The target is an antibiotic biosynthesis monooxygenase from Alphaproteobacteria, possibly a single domain of the full protein. The structures described here were all modelled, and every gain or loss in binding is a prediction, not a laboratory measurement.

Target sequence: MRAIVAYLTAKTGMEDKFKEAMTAQAKRCLANEPGCLQFDVVQDPKDPTRFVMLEVYTDDAAIKAHTDSQHFKDFRAVSAELLADRKVEVFHMVSDGKTKRS

The starting design was a 75-residue helical minibinder.

Starting binder sequence: SNLTPSESRDELLRIAIQLQEFGAENEEELRELFREARRAAPSPEMYREMFAQLTNLSPEERELYERVFEEVLNE

Its first helix did most of the work, lying against target strands and the neighbouring target helices. At the centre, binder Phe22 packed against target Ala6, Leu8, Met53, Leu83, Arg86 and Val88. Binder Ile17 sat on target Ile4, Ile63 and Val88. Polar contacts framed this greasy core: binder Asp10 formed a salt bridge with target Arg2, and binder Glu21 hydrogen-bonded to target His66 while lying close to the like-charged target Glu55. Farther along the chain, a loop placed binder Thr55 and Asn56 beside target Thr67, Asp68 and Lys73, and the last helix brought binder Glu61 and Tyr65 to target Arg76. In what follows, the template is the best design so far, against which each mutant was compared.

## Mutant 1: positions 10, 14 and 23

This mutant combined p.Asp10Gln, p.Arg14Phe and p.Gly23Tyr. In the template, helix 1 residue Asp10 bridged to target Arg2 and hydrogen-bonded to target His92. Arg14, one turn on, lay along target Val88, Glu89 and Val90. Gly23, in the loop after the helix, only grazed target Arg76 and Arg86.

Tagged with these three mutations, the binder was predicted to bind the target less readily, and the template stayed as it was. The modelled placement was too uncertain for new contacts to be read. One likely factor was the loss of charge at position 10, since neutral glutamine cannot form a salt bridge with target Arg2, but the three effects were not separated.

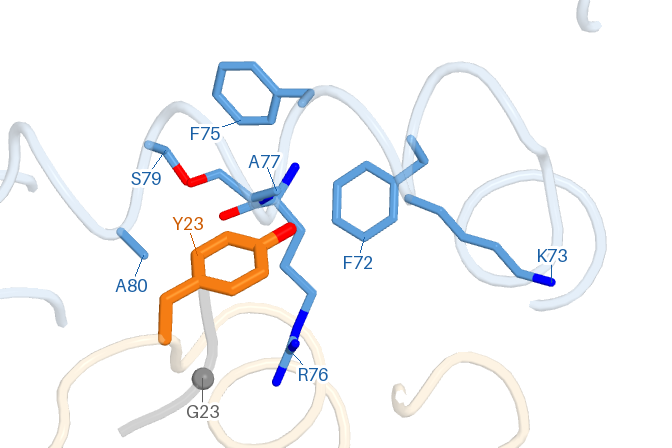
Close-up of p.Gly23Tyr laid onto the earlier pose, with the old side chain in gray, the new one in orange and target residues including Phe72, Arg76 and Ser79 in blue. Dashes in these pictures mark polar contacts in a single prediction; the description keeps to bonds found in a majority of the models.

## Mutant 2: positions 10, 21 and 23

Here p.Asp10Asn, p.Glu21Arg and p.Gly23Asp were made together. Asp10 held its salt bridge with target Arg2 and its hydrogen bond to target His92. Glu21, on helix 1, bonded to target His66, packed on target Phe72 and sat near target Glu55. Gly23 made only glancing contact with target Arg76 and Arg86.

The predicted grip of this variant on the target loosened greatly, so the template was kept. No dependable arrangement of the new side chains emerged. Asparagine, like glutamine, lacks the charge needed to bridge to target Arg2, which may have contributed; the share owed to each mutation remained unknown.

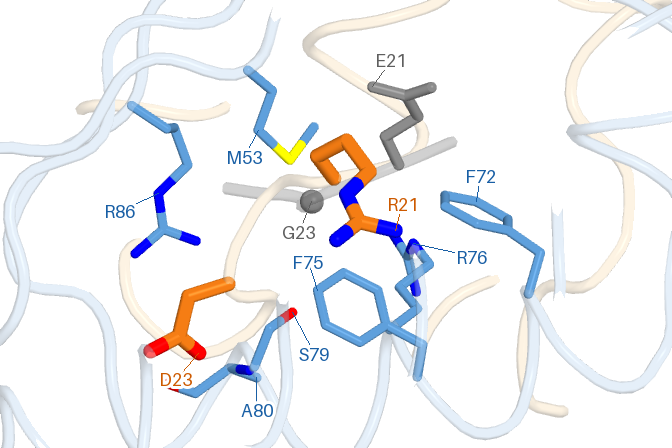
Close-up of p.Glu21Arg and p.Gly23Asp laid onto the earlier pose, near target Met53, Phe72, Arg76 and Arg86.

## Mutant 3: position 25

The single mutation p.Glu25Arg reversed a charge in the loop after helix 1. The original Glu25 came only lightly against target Arg86.

This variant was judged likely to bind the target about as well as the template, which was retained. Arg25 packed against target Asp85 and formed a salt bridge with it. Elsewhere, binder Phe22 gave up its packing on target Met53, and binder Tyr65 its hydrogen bond to target Arg76. The new charge pairing was probably offset by these losses.

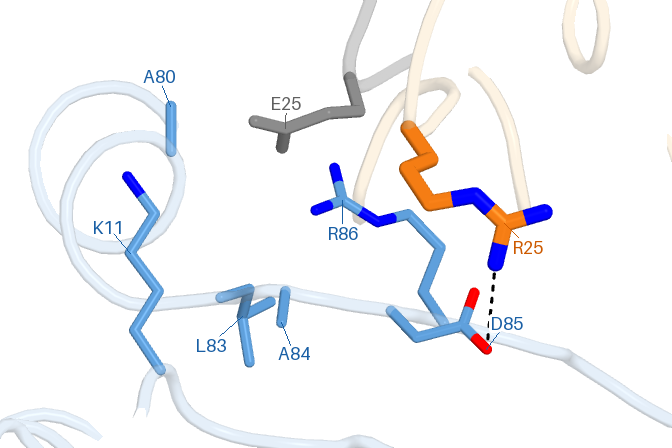
Close-up of p.Glu25Arg beside target Ala84, Asp85 and Arg86.

## Mutant 4: position 55

The mutation p.Thr55Ser trimmed a methyl group from a residue in the loop before helix 4. Thr55 had hydrogen-bonded to target Asp68.

Engagement of the target by this variant was predicted to persist essentially unchanged, and the template was not replaced. Ser55 kept the bond to target Asp68, while neighbouring Asn56 gained hydrogen bonds to the backbone of target Asp68 and Ser69. Serine carries the same hydroxyl group as threonine, which probably explains why so little changed.

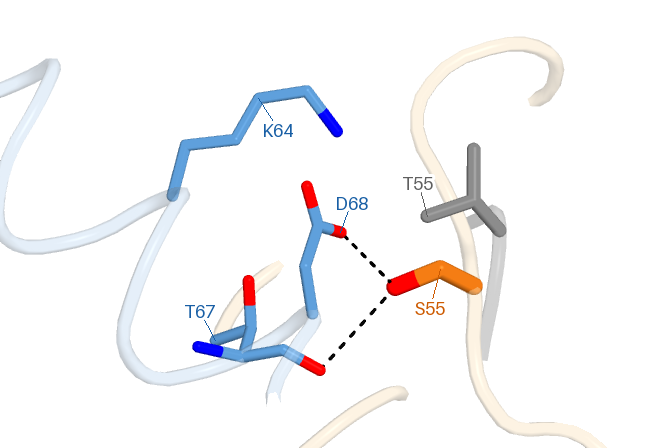
Close-up of p.Thr55Ser near target Lys64, Thr67 and Asp68.

## Mutant 5: position 22

The mutation p.Phe22Met exchanged an aromatic side chain for a flexible, unbranched one at the heart of helix 1's contact surface. Phe22 had packed on target Ala6, Leu8, Met53, Leu83, Arg86 and Val88, and its backbone had hydrogen-bonded to target Arg86.

Tagged p.Phe22Met, the binder was expected to bind the target less readily; the template remained in place. The model gave no trustworthy view of Met22's contacts. Methionine is greasy too, so the loss of the aromatic ring is the likelier reason.

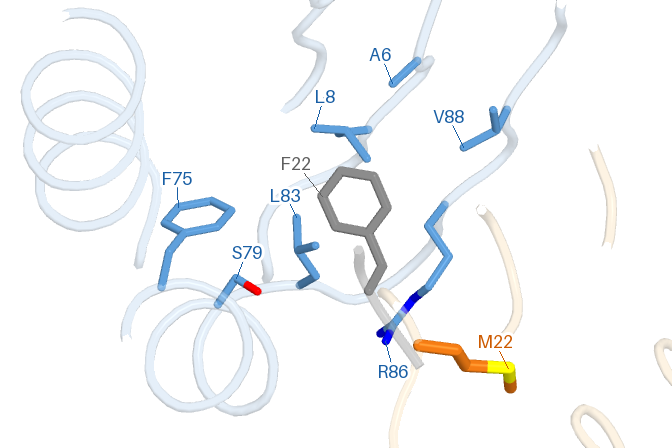
Close-up of p.Phe22Met laid onto the earlier pose, among target Ala6, Leu8, Leu83 and Val88.

## Mutant 6: positions 14, 22 and 55

Three mutations were combined: p.Arg14Gln, p.Phe22Gln and p.Thr55Ile. Arg14 had lain along target Val88, Glu89 and Val90. Phe22 had filled the central greasy patch, and Thr55 had hydrogen-bonded to target Asp68.

The grip of this variant on the target was predicted to loosen, and the template carried on. Its interface could not be resolved with confidence. A polar amide at position 22, facing mostly greasy target residues, was a plausible contributor, though the trio did not show which mutation mattered most.

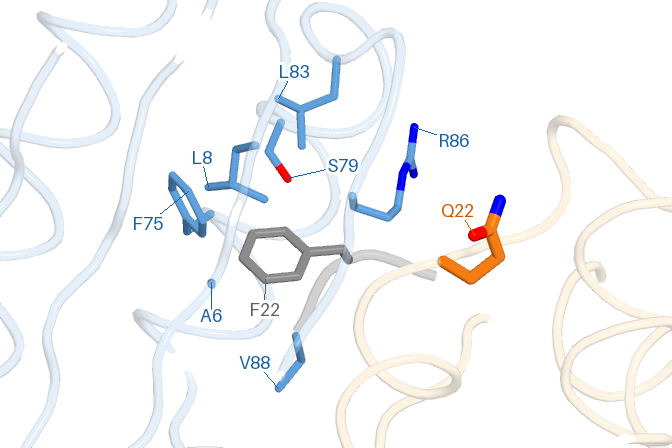
Close-up of p.Phe22Gln laid onto the earlier pose, facing target Ala6, Leu8, Leu83 and Val88.

## Mutant 7: positions 10, 21 and 29

This mutant carried p.Asp10Arg, p.Glu21Tyr and p.Glu29Tyr. Asp10 had paired with target Arg2 and His92. Glu21 had bonded to target His66 and packed on target Phe72. Glu29, on helix 2, had stood near the like-charged target Asp85.

The variant was likely to bind the target less avidly than the template, which was therefore kept. The new contacts were again too uncertain to describe. Arg10 would have set a positive charge near positively charged target Arg2, a probable source of repulsion, but the other two mutations may have played a part.

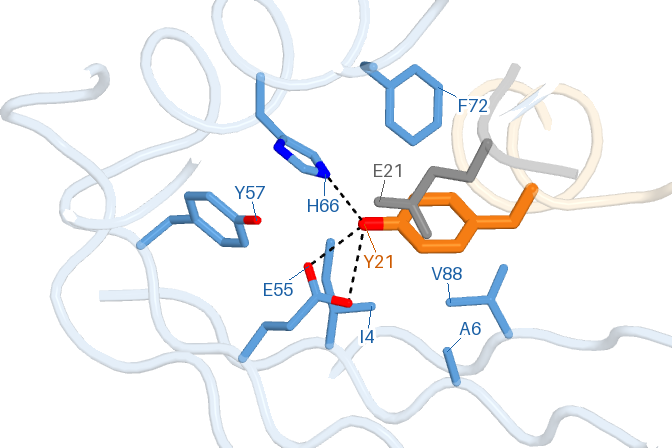
Close-up of p.Glu21Tyr near target Glu55, His66 and Phe72.

## Mutant 8: position 55

The mutation p.Thr55Asn returned to the loop before helix 4, replacing a hydroxyl with an amide. Thr55's contact in the template was its hydrogen bond to target Asp68.

Engagement of the target was predicted to continue much as before, and the template was unaltered. Asn55 also hydrogen-bonded to target Asp68, while binder Phe22 lost its packing on target Met53. Preservation of the polar contact probably accounts for the similar result.

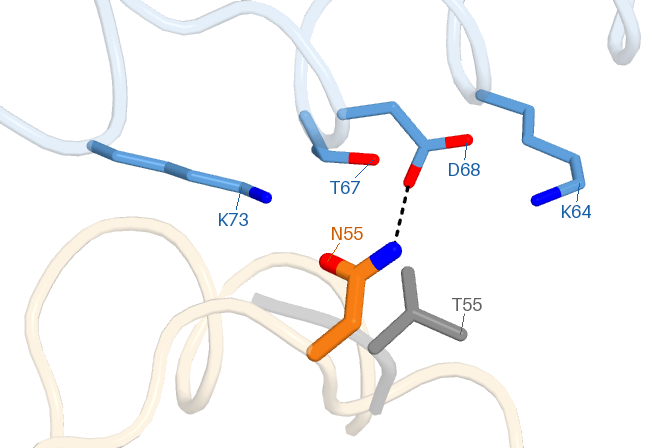
Close-up of p.Thr55Asn near target Thr67, Asp68 and Lys73.

## Mutant 9: position 21

The mutation p.Glu21Asp kept the negative charge but shortened the side chain by one carbon. Glu21 had hydrogen-bonded to target His66, packed on target Phe72 and lain close to target Glu55.

Tagged p.Glu21Asp, the binder was predicted to bind the target far more readily, and this mutant became the new template. Asp21 kept the bond to target His66 and packed on both His66 and Phe72, still near target Glu55. Nearby, binder Ile17 now reached target Thr67, and binder Phe22 reached target Phe72. Two hydrogen bonds to target Arg76, from the backbone of Leu19 and from Tyr65, disappeared. The shorter acid may simply have fitted better beside target His66 and Phe72, although the contacts alone do not account for so large a gain.

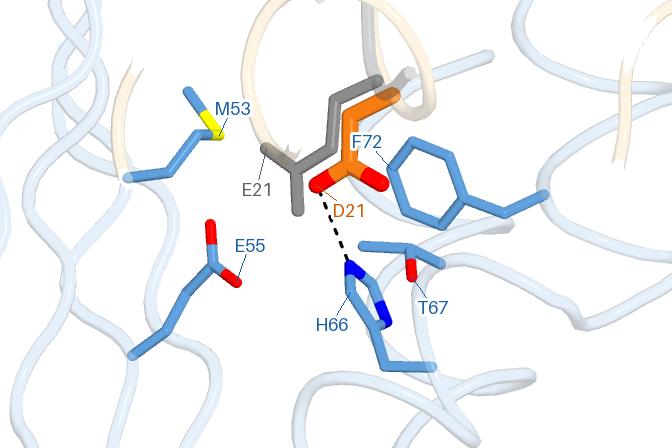
Close-up of p.Glu21Asp beside target Glu55, His66 and Phe72.

## Mutant 10: position 6

The mutation p.Ser6Glu placed a longer, acidic side chain near the start of helix 1. Ser6 had made only slight contact with target His92.

The predicted grip on the target neither tightened nor loosened appreciably, so the template stood. Glu6 formed a hydrogen bond to target His92. That contact lay at the edge of the interface, where one additional polar bond may have counted for little.

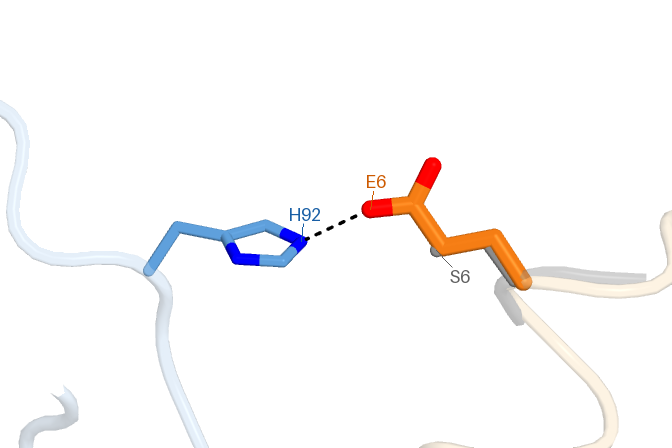
Close-up of p.Ser6Glu near target His92.

## Mutant 11: positions 18, 22 and 57

This mutant joined p.Gln18Ile, p.Phe22Tyr and p.Leu57Glu. On helix 1, Gln18 had hydrogen-bonded to the backbone of target Arg86 and Val88 and packed on target Lys87 and Val88. Phe22 had packed on target Ala6, Leu8, Phe72, Arg86 and Val88. Leu57, in the loop before helix 4, had merely skimmed target Lys73 and Arg76.

The variant was likely to bind the target more avidly than the template, and all three mutations were carried forward. Ile18 packed on target Val88, and Tyr22 on target Leu8, Phe72 and Arg86; Glu57 still made only light contact with target Arg76. Binder Leu19, through its backbone, and Tyr65 regained hydrogen bonds to target Arg76. Ile18 probably suited greasy target Val88, but the gain belonged to the set and could not be divided among its members.

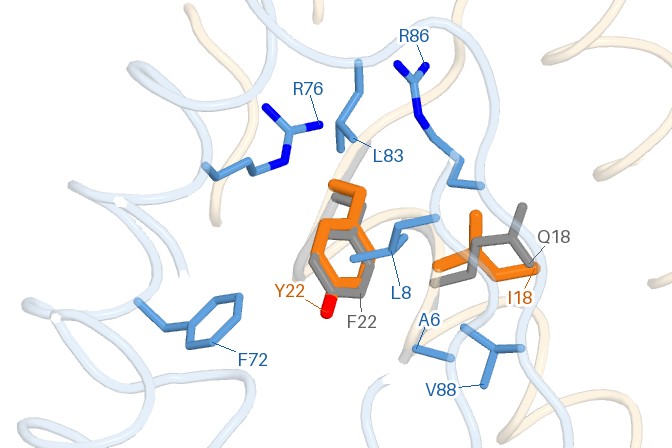
Close-up of p.Gln18Ile and p.Phe22Tyr near target Leu8, Phe72, Arg86 and Val88.

## Mutant 12: position 25

The mutation p.Glu25Ala removed a charge and most of a side chain from the loop after helix 1. In the template, Glu25 had touched target Ala84 and Arg86 only lightly.

Engagement of the target was predicted to intensify, and p.Glu25Ala joined the template. Ala25 made the same light contacts. Elsewhere, binder Gln20 gained a hydrogen bond to the backbone of target Thr67, and binder Tyr22 packed on target Leu83. The smaller side chain may have eased the fit of its neighbours, but its own contacts offered little explanation.

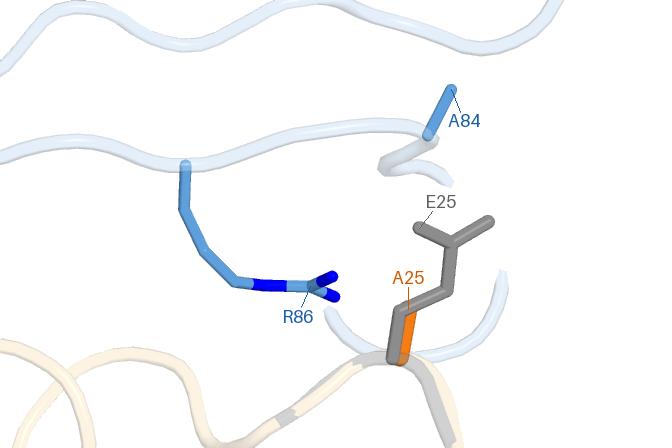
Close-up of p.Glu25Ala beside target Ala84 and Arg86.

## Mutant 13: positions 17, 25 and 57

The mutations p.Ile17Ser, p.Ala25Val and p.Glu57Tyr were introduced together. Ile17 had packed on target Ile4, Ile63 and Val88 from the middle of helix 1. Ala25 had rested lightly by target Ala84 and Arg86, and Glu57 had only brushed target Arg76.

Tagged with this trio, the binder was predicted to bind the target far less readily; the template was left intact. Ser17 retained only faint contact with its former greasy partners. Val25 packed on target Arg86, and Tyr57 remained peripheral. Binder Gln20 lost its bond to the backbone of target Thr67, and binder Glu29 its salt bridge with target Arg86. Small, polar serine was probably a poor substitute for isoleucine on this greasy surface, although the mutations were not tested apart.

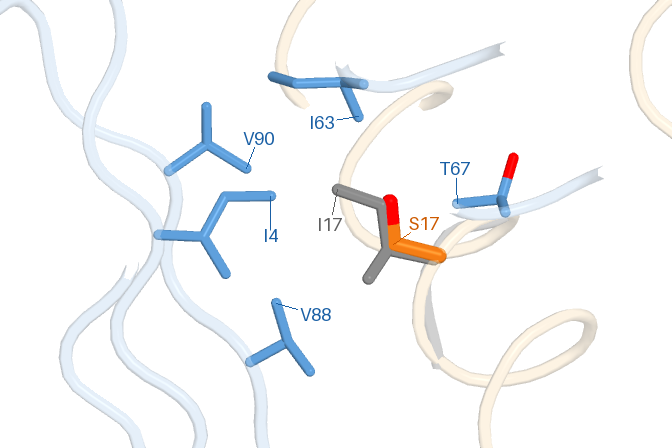
Close-up of p.Ile17Ser near target Ile4, Ile63 and Val88.

## Mutant 14: positions 49, 56 and 57

This mutant held p.Glu49Arg, p.Asn56Gly and p.Glu57Leu. Glu49, on helix 3, had no steady contact with the target. Asn56 had hydrogen-bonded to the backbone of target Thr67 and packed on target Lys73, while adjacent Glu57 had lightly touched target Arg76.

The grip of this variant on the target was predicted to loosen markedly, and the template persisted. Arg49 still found no steady partner, Gly56 made only faint contact with target Lys73 and Arg76, and Leu57 remained marginal. Binder Thr55 gained a hydrogen bond to target Asp68. Glycine has no side chain with which to replace asparagine's bond, a likely part of the loss, but not one isolated here.

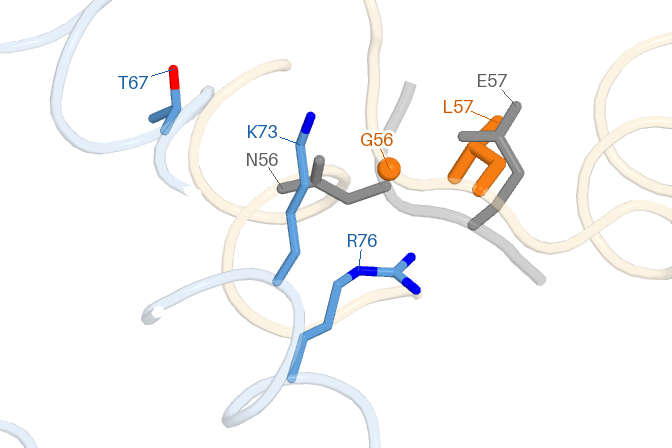
Close-up of p.Asn56Gly and p.Glu57Leu near target Thr67, Lys73 and Arg76.

## Mutant 15: position 25

The mutation p.Ala25Asn put a polar amide where alanine had lain lightly against target Ala84 and Arg86.

The variant was likely to bind the target less avidly than the template, which was not updated. Asn25 hydrogen-bonded to target Arg86 and to the backbone of target Ala84, and the backbone of binder Tyr22 also bonded to target Arg86. Binder Glu29, however, lost its salt bridge with target Arg86. Loss of that charged pairing may have outweighed the new hydrogen bonds.

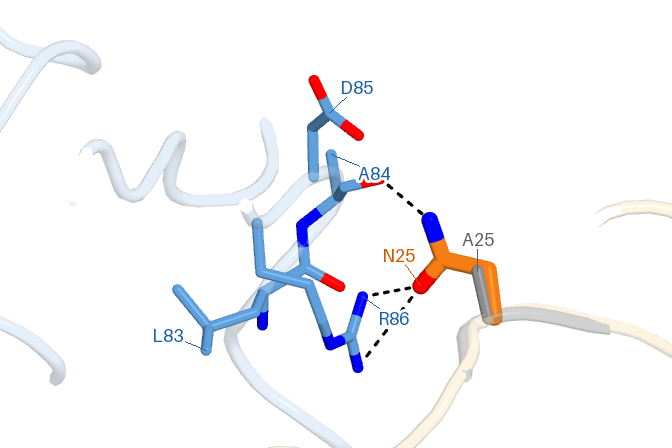
Close-up of p.Ala25Asn near target Ala84, Asp85 and Arg86.

## Mutant 16: position 14

The mutation p.Arg14Asp reversed the charge of a helix 1 residue that had packed on target Val88.

Engagement of the target was predicted to wane, and the template held its place. Asp14 formed a salt bridge with target Arg2 and packed on target Val90, but binder Asp10 lost its own bridge to target Arg2. Binder Leu13 moved from target Ile63 to target Asp60, and binder Ile17 exchanged target Ile4 for target Val90. The new salt bridge probably brought little net benefit because it replaced an existing one.

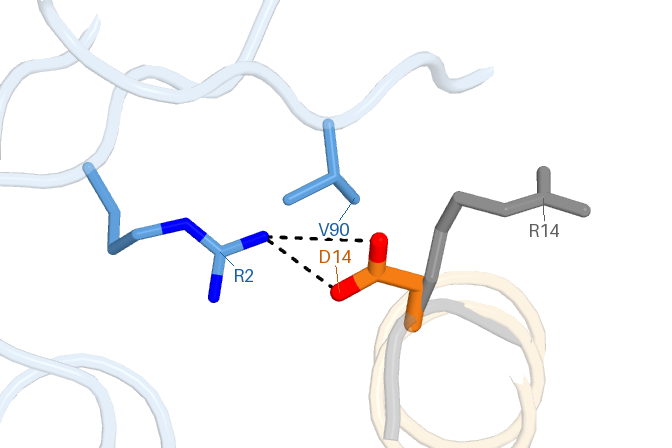
Close-up of p.Arg14Asp near target Arg2 and Val90, with the old binder laid onto the new pose.

## Mutant 17: position 22

The mutation p.Tyr22Asp substituted a small, charged side chain for an aromatic one. Tyr22 had packed on target Leu8, Phe72, Leu83 and Arg86.

Tagged p.Tyr22Asp, the binder was predicted to bind the target far less readily, leaving the template in force. The new contacts could not be placed reliably. Aspartate has no aromatic ring to pack on target Leu8 and Phe72, and its charge was probably unwelcome beside them.

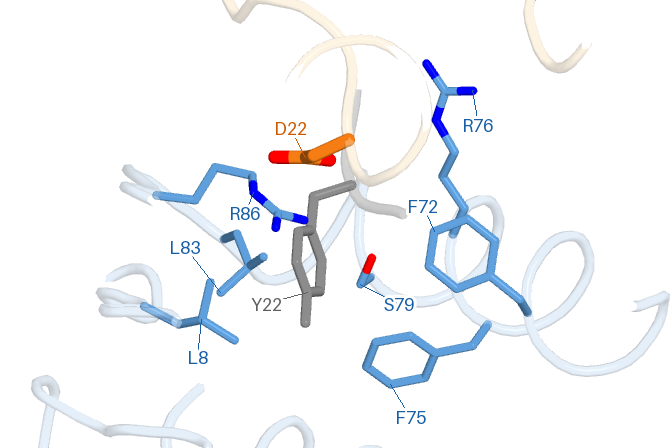
Close-up of p.Tyr22Asp near target Leu8, Phe72, Leu83 and Arg86.

## Mutant 18: position 22

The mutation p.Tyr22Trp kept an aromatic side chain but made it larger. As before, Tyr22 packed on target Leu8, Phe72, Leu83 and Arg86.

The variant's grip on the target was predicted to loosen substantially, and the template was preserved. Trp22 touched more of the target, adding Phe75, Arg76, Ser79 and Val88. Around it, binder Leu13 lost target Ile63, while Arg14 and Ile17 both lost target Val88. The bulk of tryptophan may have disturbed these neighbours, so a larger contact area at one position did not mean a better predicted interface.

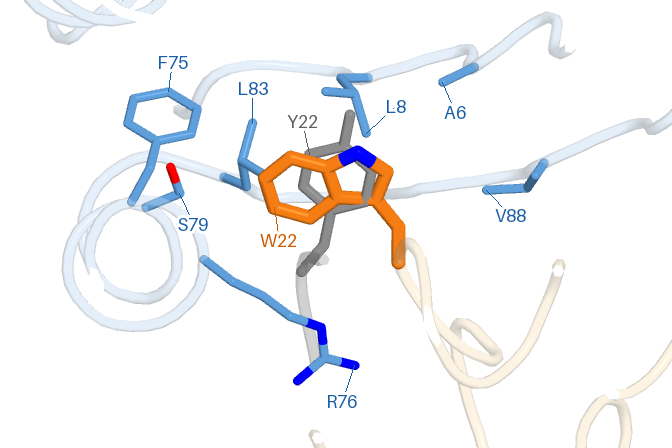
Close-up of p.Tyr22Trp near target Leu8, Phe75, Leu83 and Val88.

## Mutant 19: positions 13, 19 and 55

This mutant combined p.Leu13Asn, p.Leu19Phe and p.Thr55Asp. Leu13 had packed on target Ile63, and the backbone of Leu19 had hydrogen-bonded to target Arg76; both belong to helix 1. Thr55 had lightly touched target Asp68 and Lys73.

The variant was likely to bind the target much less avidly than the template, which again remained. No reliable set of new contacts could be drawn. Polar Asn13 was probably a poor match for greasy target Ile63, but the contributions of the three mutations stayed entangled.

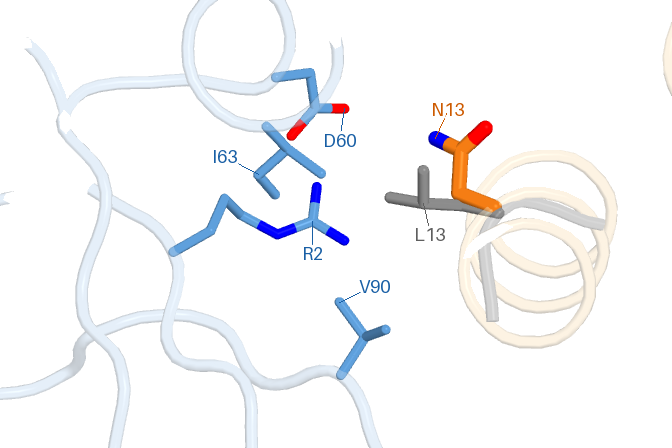
Close-up of p.Leu13Asn laid onto the earlier pose, near target Arg2, Asp60 and Ile63.

## The overall best

The best design was the template established with p.Glu25Ala. Relative to the start, it carried p.Gln18Ile, p.Glu21Asp, p.Phe22Tyr, p.Glu25Ala and p.Leu57Glu, and it was predicted to bind far better.

Final binder sequence: SNLTPSESRDELLRIAIILQDYGAANEEELRELFREARRAAPSPEMYREMFAQLTNESPEERELYERVFEEVLNE

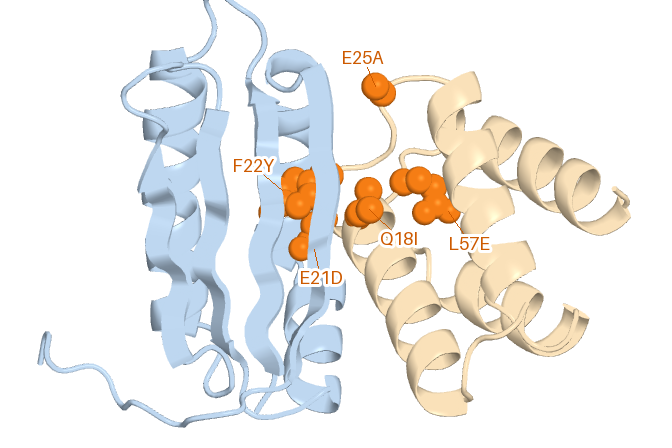
The whole final complex, with the target in pale blue, the binder in pale orange and the side chains changed from the start as orange spheres.

## What this target wants from a binder

The predictions favored a first helix with a greasy face and well-placed charges at its margins. Position 22 was the clearest case. It wanted an aromatic side chain of moderate size against target Leu8, Phe72 and Leu83: methionine, aspartate and tryptophan each fared worse alone. Tyrosine was the best found, though it arrived with two other mutations. Leucine at 13 and isoleucine at 17 and 18 suited target Ile63, Ile4 and Val88, but the evidence for each came from combined mutations.

At position 21, a short acid beside target His66 and Phe72 was strongly favored over the longer glutamate. Aspartate at 10 matched the positive charge of target Arg2; every mutant that replaced it did worse, always in company with other changes. Arginine at 14 was best left alone, since even a new salt bridge from aspartate there came at a neighbour's expense.

In the loop after helix 1, position 25 favored small alanine. Asparagine there gained hydrogen bonds yet fared worse, and arginine gave the earlier template no advantage. In the loop before helix 4, asparagine at 56 appeared worth keeping for its bond to the backbone of target Thr67, though its loss was never tested alone. Position 55 tolerated threonine, serine or asparagine, and position 6, at the edge, accepted serine or glutamate with little difference.

The predictions therefore advised against oversized or charged side chains at position 22, and against polar replacements along the greasy face. They also cautioned against judging a mutation by its new contacts alone: several mutants gained bonds or packing while their neighbours lost them, with no overall benefit.